# A helical minibinder against a phage-related protein

The target was a phage-related protein from Betaproteobacteria, possibly a single domain of it. Its site centred on an alanine-rich helix and the loop that follows.

Target sequence: MDFKYYRDPTNGDVYAYEGDGSQDAYIREGLVAMTDDEVKAHLSAPSSHTVAPTSVTMRQARLALLKLGLLAQVNAAVASLPGDEGEAARIEWQFAGSVERGSELVGALSQVLGWSSARLDELFELAVTL

Starting minibinder, 87 residues: PSEKEKLEKAKEDMLEFLKIAEEMNGEKLEDGDKLKRKIKKAKSLKELKKVLEKIMKEQGKKDPESASFFFYNAGVIRFNYVVKKLQ

Structure prediction before any mutation:
């Protein structure tokens, strides 16, 4: 089954939909159809999408944040999270051995700090090298 | 909840936040005890907001890369969230 590809012009994210029209109602507003050349470049790239790690150690995460000068800002964000969810996040921040990209901790922090998916990719790509 | 009840809940939350912040920081925040006293004295949510914003701005002017500035900025954000939820 062929796919049709769209790009979000604000951030460059690529979306694929079934080419048979079955998903056309779900195509997000604001996407632009990719040309055949853009699609070919996307699929042929050594990384056809950014292959950011989804898990790093807590040590790696904190070292990446320290290297970027963001560690104090993240500590403050973790402290700011309210309620039982905030307490759980602080426990994870203090005691977890790893940081998962899909975790509630990362989701809450990225929301509070205004980090995009691309920013998270950069953070995890850096952290895995440390 | 009445305005007085909203104020007291917001004060309790901010004092709890400052306790958490100092534990995570590993030491007291710059002017943190002064802030705690002003929080307790505030007579309205508007005054409490001004107290929080003032110390955040003063610390940001003094040292915008300090942990105290980051915690105070986060405190203002948390305050706004809590007040919105109380309505």
């Amino acid at each position: 089954m062929d796919f049709k590809y769209y790009r979000d012009p604000t951030n460059g994210d690529v979306y694929a939909y079934e080419g048979d029209g079955s998903q056309d109602a779900y195509i997000r507003e604001g996407l632009v159809a990719m040309t055949d050349d853009e699609v070919k470049a996307h699929l042929s790239a050594p990384s056809s999408h950014t292959v950011a790690p989804t898990s790093v150690t807590m040590r790696q995460a904190r070292l990446a944040l320290l290297k970027l000068g963001l560690l104090a800002q993240v500590n403050a964000a973790v402290a700011s999270l309210p309620g039982d969810e905030g307490e759980a996040a602080r426990i994870e921040w203090q005691f977890a051995g790893s940081v998962e990209r899909g975790s509630e901790l990362v989701g809450a922090l990225s929301q509070v700090l205004g980090w995009s998916s691309a920013r998270l990719d950069e953070l995890f790509e850096l952290a895995v090298t440390l | 909840p009445s305005e007085k009840e909203k104020l007291e809940k917001a004060k309790e939350d901010m004092l709890e936040f400052l306790k958490i912040a100092e534990e995570m920081n590993g030491e007291k925040l710059e002017d943190g005890d002064k802030l705690k006293r002003k929080i307790k004295k505030a007579k309205s949510l508007k005054e409490l907001k001004k107290v929080l914003e003032k110390i955040m701005k003063e610390q940001g002017k003094k040292d915008p890369e300090s942990a105290s500035f980051f915690f105070y900025n986060a405190g203002v954000i948390r305050f706004n969230y809590v007040v919105k939820k109380l309505q």

All structures and binding outcomes described here were predicted by computation, and none was measured.

In the starting model, binder helix 1 laid Phe17, Ile20 and Met24 around target Ala79. From binder helix 4, Phe70 rested on target Ala72 and Gln73, Phe71 covered target Asn75, Ala76 and Ala79, and Ala74 faced target Ala76. Further along, binder Arg78 and Tyr81 reached the target loop at Pro82. Each step mutated the current lead, the best design up to that point.

## Helix 4 along the target helix

Step 1 introduced R78H, and predicted binding dropped sharply. Binder Arg78 had hydrogen-bonded to the backbone of target Ala79 and lain against Ser80 and Pro82, despite the like charge of target Arg90 nearby. With histidine, the binder could not be placed reliably. The shorter side chain probably could not reproduce arginine's reach to the backbone, and the starting design was kept.

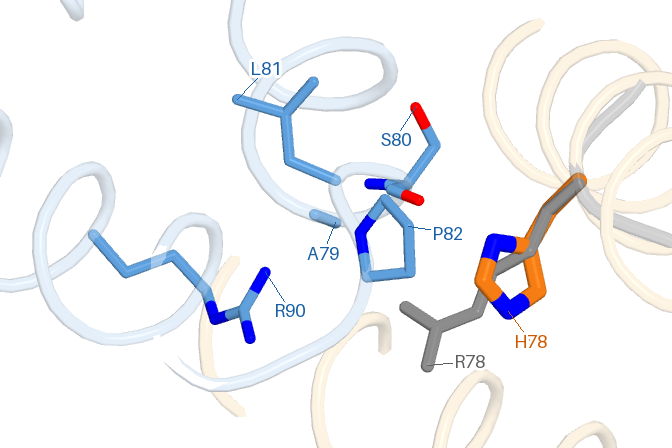
R78H overlaid on the earlier pose near target Ala79, Ser80, Leu81, Pro82 and Arg90, with the old side chain gray, the new one orange and target residues blue. These views use one predicted model apiece and draw its polar contacts as dashes; the text follows the consensus of the predictions, so the two can differ.

Step 2, variant A74L/Y81F, gave a large predicted affinity loss. Binder Ala74 had touched target Ala76, and binder Tyr81 target Pro82, but the variant had no dependable pose from which to read new contacts. Leucine added bulk and phenylalanine removed a hydroxyl; this step alone could not separate their effects.

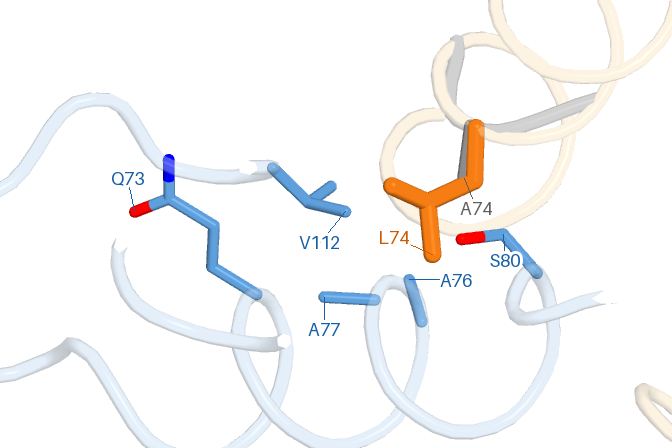
A74L overlaid on the earlier pose, with target Gln73, Ala76, Ala77, Ser80 and Val112.

In step 3, F71Y in the binder was expected to leave affinity about intact. Tyrosine covered target Asn75, Ala76 and Ala79 just as phenylalanine had, suggesting that the shared ring did the packing and the hydroxyl added little. The current lead did not change.

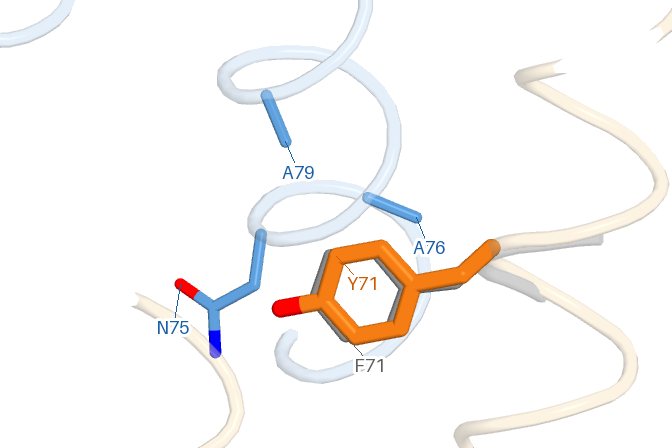
F71Y beside target Asn75, Ala76 and Ala79.

With K19D in step 4, binding was expected to stay level with the current lead. Neither lysine nor aspartate at this helix 1 position made lasting contact with the target, which may explain why reversing the charge mattered so little. The mutation was not carried forward.

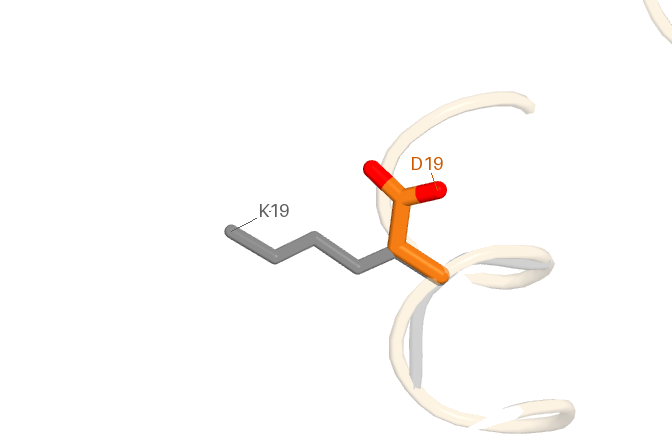
K19D, with no target residue close enough to be drawn.

Step 5 tested A74L alone, and modelled binding fell steeply. The contact of binder Ala74 with target Ala76 gave way to an uncertain pose. Alanines facing each other let helices approach closely, so leucine probably did not fit. This mutation was sufficient to account for the loss in step 2, leaving the effect of Y81F unknown.

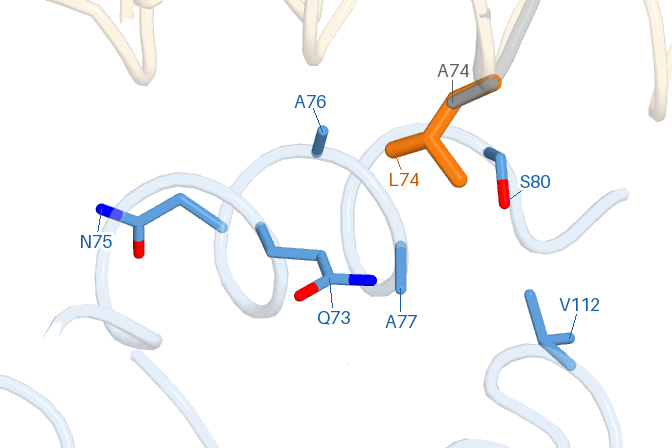
A74L overlaid on the earlier pose among target Gln73, Asn75, Ala76, Ala77, Ser80 and Val112.

## The two ends of helix 4

Step 6, variant Y81M, gave a predicted affinity gain. Binder Met81 lay against target Pro82, as tyrosine had. Since the partner was unchanged, the inference was that a flexible, nonpolar chain fitted the proline ring better than a rigid phenol. This variant became the current lead.

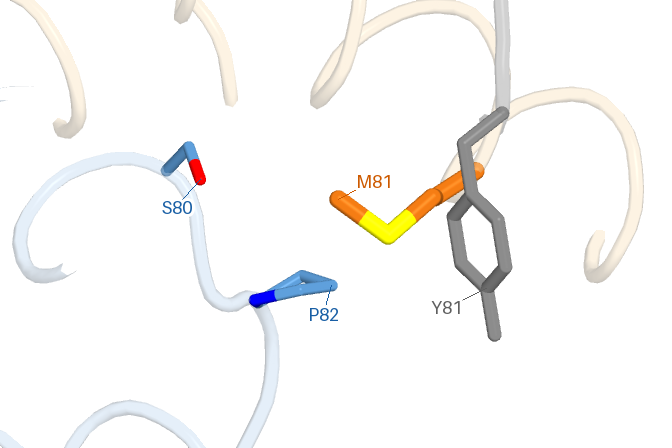
Y81M beside target Ser80 and Pro82.

In step 7, K36L/M81Y was expected to lower affinity. Binder position 36, in helix 2, held no steady target contact with either side chain. The restored Tyr81 again met target Pro82, and binder Met24 gained a contact with target Arg90. The loss was consistent with undoing step 6, although K36L could have contributed. Met81 stayed.

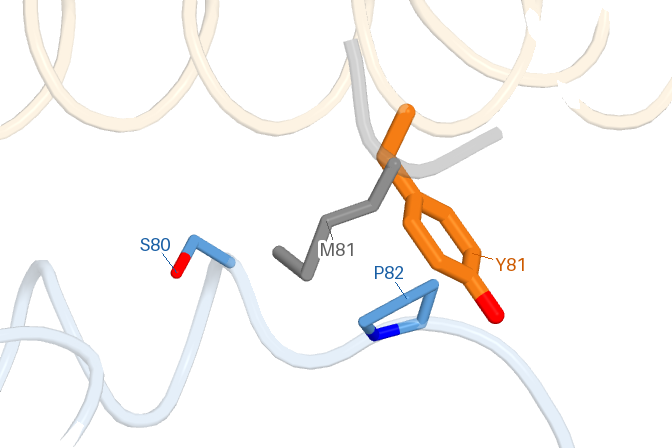
M81Y beside target Ser80 and Pro82.

With A67P/F71Y in step 8, binding was expected to increase relative to the current lead. Binder Tyr71 kept the contacts with target Asn75, Ala76 and Ala79, while position 67 had no steady contact before or after. Proline can settle the start of a helix, and F71Y had been neutral in an earlier background, but A67P was not tested alone and the contacts did not explain the gain. Both mutations were carried forward.

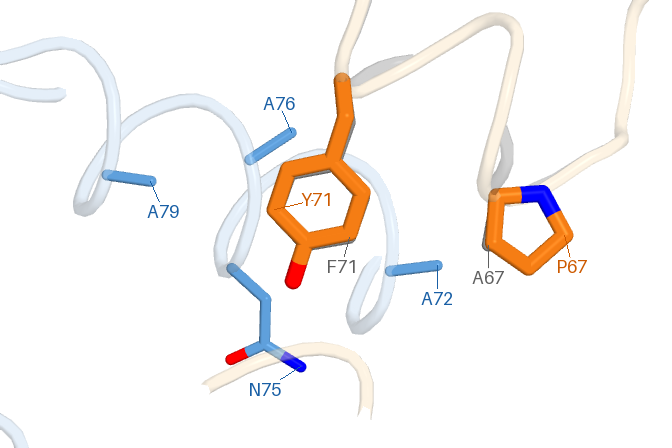
A67P/F71Y with target Ala72, Asn75, Ala76 and Ala79.

## The target helix and its exit loop

Step 9 introduced E23N/R78H, and predicted binding dropped sharply. In the current lead, binder Arg78 now hydrogen-bonded to the backbone of target Ala79 and Leu81, and binder Val82 touched target Pro82. His78 still lay against target Ser80 and Pro82 but bonded to the Ser80 backbone instead, and the Val82 contact disappeared. Binder position 23, in helix 1, had no steady partner in either form. Neither mutation was kept.

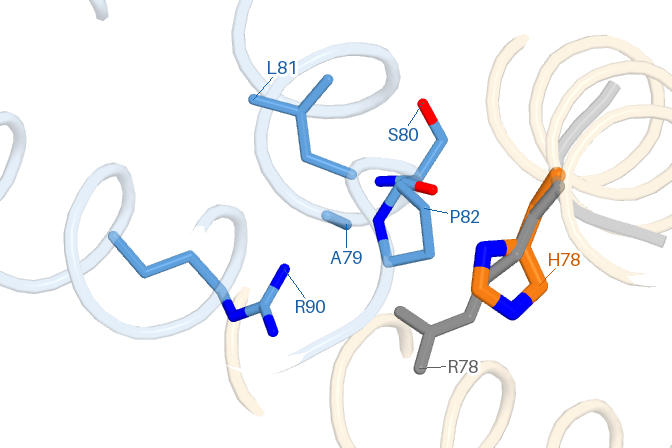
R78H near target Ala79, Ser80, Leu81, Pro82 and Arg90.

Step 10, variant N73Q/R78H, gave a predicted affinity loss, though a less severe one. Binder His78 again moved the hydrogen bonding to target Ser80, and binder Val82 left target Pro82. Binder position 73, in helix 4, made no lasting contact as asparagine or glutamine, so the contacts did not explain the milder drop.

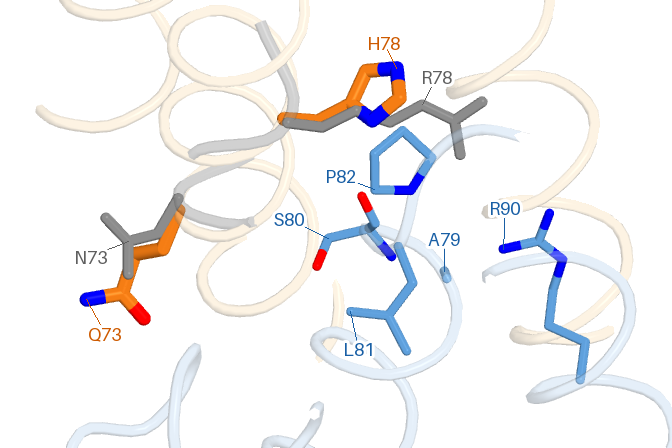
N73Q/R78H with the target stretch from Ala79 to Pro82, and Arg90.

In step 11, K50R/R78H was expected to lower affinity greatly. K50R conserved a positive charge in binder helix 3 without engaging the target. His78 repeated its exchange of target Ala79 and Leu81 for Ser80, and the binder's Val82 contact was again lost. The current lead stood.

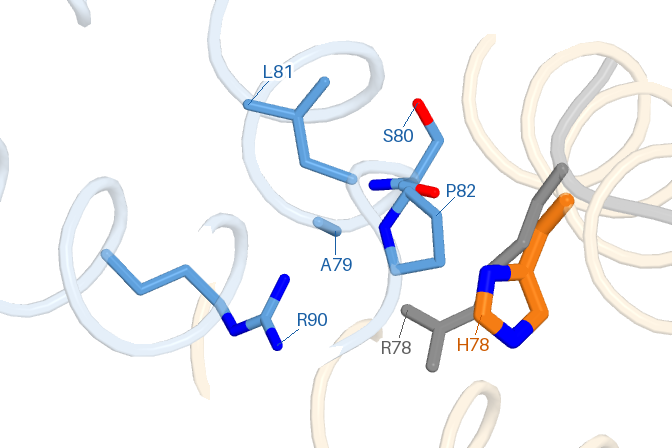
R78H facing target Ala79, Ser80, Leu81, Pro82 and Arg90.

With Y71Q in step 12, binding was expected to fall far below that of the current lead. Binder Tyr71 had spanned target Asn75, Ala76 and Ala79, whereas the glutamine variant had no trustworthy placement. As phenylalanine and tyrosine had both served here, this patch of small side chains appeared to need a broad ring, which a flexible polar amide could not replace.

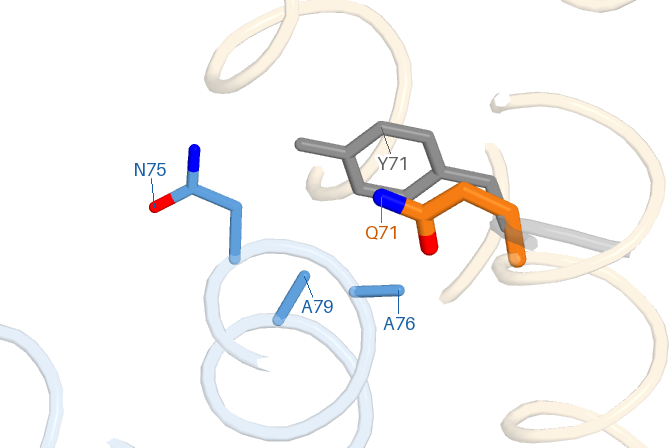
Y71Q beside target Asn75, Ala76 and Ala79.

Step 13 made R78H alone in the current lead, and computed binding dropped steeply. Histidine bonded to the backbone of target Ser80 in place of Ala79 and Leu81, and binder Val82 lost target Pro82. The mutation therefore needed no partner to cause a large loss. Backbone carbonyls at the end of a helix are good acceptors for arginine's guanidinium group, and that pairing plausibly outweighed any repulsion from target Arg90.

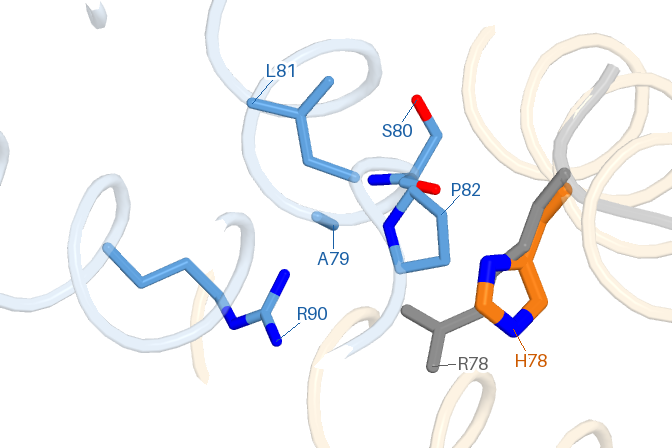
R78H alongside target Ala79 through Pro82, and Arg90.

Step 14, variant M81K, gave a large predicted affinity loss. The binder shifted, and Lys81 only grazed target Glu18, where methionine had rested on target Pro82. Binder Arg78 lost its hydrogen bond to target Leu81, and binder Val82 lost target Pro82. Lysine is long and flexible like methionine, so its charge was the likely mismatch with the nonpolar proline ring.

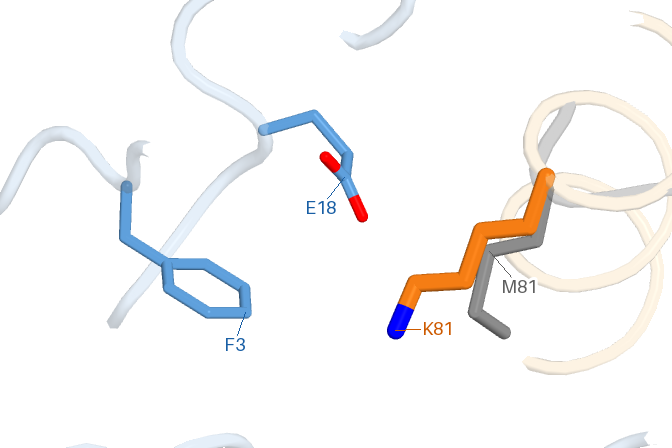
M81K with the old binder overlaid on the new pose, near target Phe3 and Glu18.

In step 15, K9I/R78H was expected to lower affinity markedly. Binder position 9, in helix 1, had no steady target contact as lysine or isoleucine. His78 showed the same switch to target Ser80, with loss of the binder's Val82 contact. The result resembled R78H alone and gave no sign that K9I compensated.

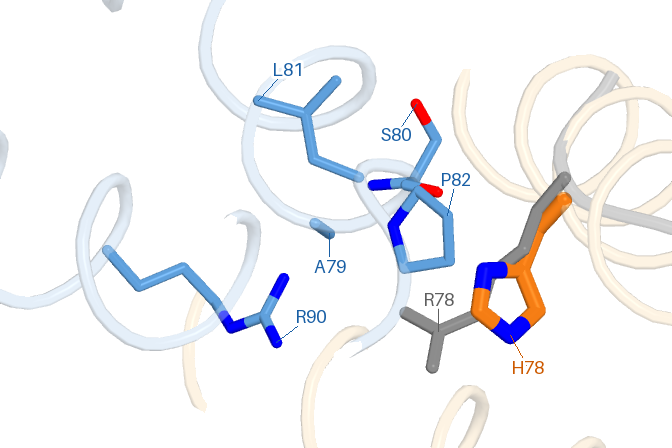
R78H next to target Ala79, Ser80, Leu81, Pro82 and Arg90.

With F17L/M81K in step 16, binding was expected to decrease greatly relative to the current lead. Binder Phe17 had covered target Ala79 and Ser80, and Met81 had met target Pro82, but the variant's pose was too uncertain to interpret. Because M81K alone had already caused a large loss, the effect of removing the Phe17 ring remained unknown.

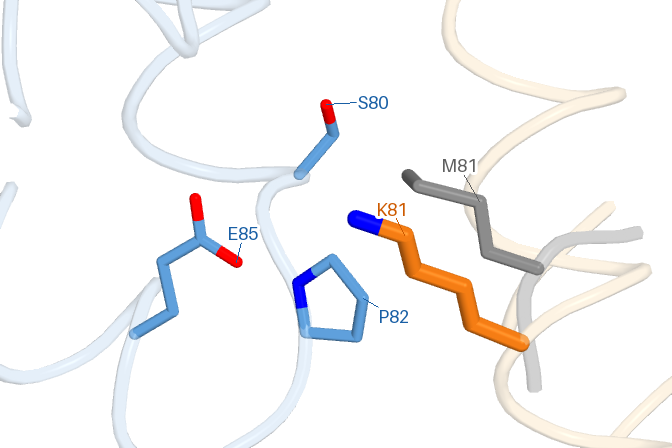
M81K with target Ser80, Pro82 and Glu85.

## Around and behind the contact face

Step 17 tested N73Q alone, and predicted binding dropped. Neither amide at binder position 73 held a steady target contact, yet binder Val82 lost its contact with target Pro82. The longer side chain may have altered how helix 4 was seated, an indirect effect that the contacts could not establish. Asn73 was retained.

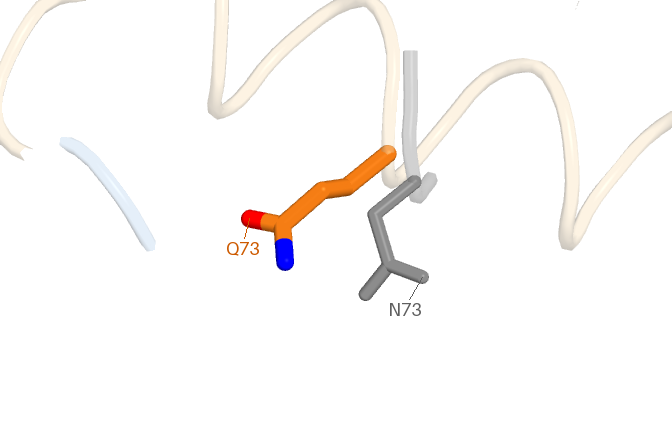
N73Q, with no target residue near enough to be drawn.

Step 18, variant I55A/S68N, gave a predicted affinity gain. Neither binder position 55 in helix 3 nor position 68 in helix 4 steadily touched the target, before or after. A change in the binder's internal packing was possible, but the contacts offered no explanation and neither mutation was isolated. Both entered the current lead.

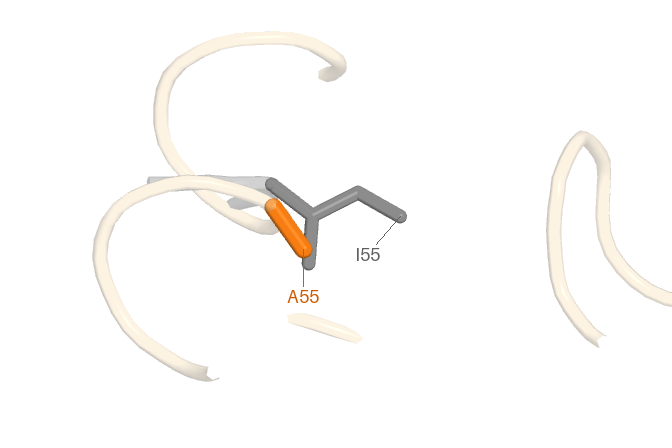
I55A, with no target residue close enough to be shown.

## The interface as a whole

The step 18 design was the best overall. It carried I55A/A67P/S68N/F71Y/Y81M and was predicted to bind far better than the starting design, with a confidently modelled interface.

Final sequence: PSEKEKLEKAKEDMLEFLKIAEEMNGEKLEDGDKLKRKIKKAKSLKELKKVLEKAMKEQGKKDPESPNFFYYNAGVIRFNMVVKKLQ

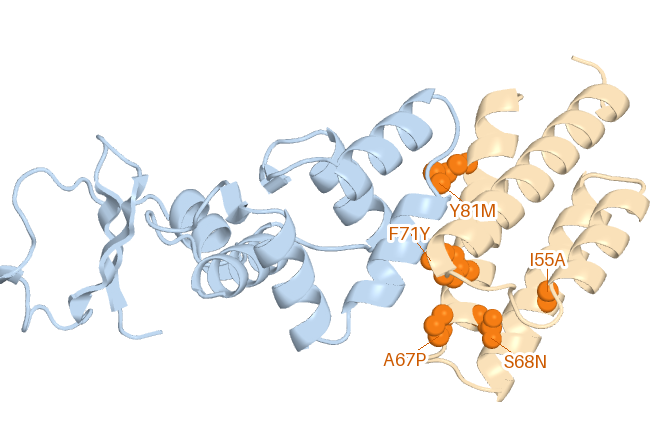
The whole final complex, with the target pale blue, the binder pale orange and side chains that differ from the start shown as orange spheres.

The predictions favored a largely nonpolar binder face wrapped around target Ala76, Ala79 and Pro82. Binder Phe17, Ile20 and Met24 converged on target Ala79, Phe70 covered target Ala72 and Gln73, Ile77 met target Val112, and Val82 met target Pro82. None of these binder positions was mutated alone, so their preferences remained open. The gains in steps 8 and 18 suggested that positions outside the contact face also deserved attention.

The clearest predicted preferences lay on binder helix 4: an aromatic ring at 71, a small alanine at 74, arginine at 78 to reach the backbone of target Ala79 and Leu81, and methionine over tyrosine at 81, against target Ser80 and Pro82. The predictions disfavored glutamine at 71 or 73, the bulk of leucine at 74, the shorter histidine at 78 and a charged lysine at 81.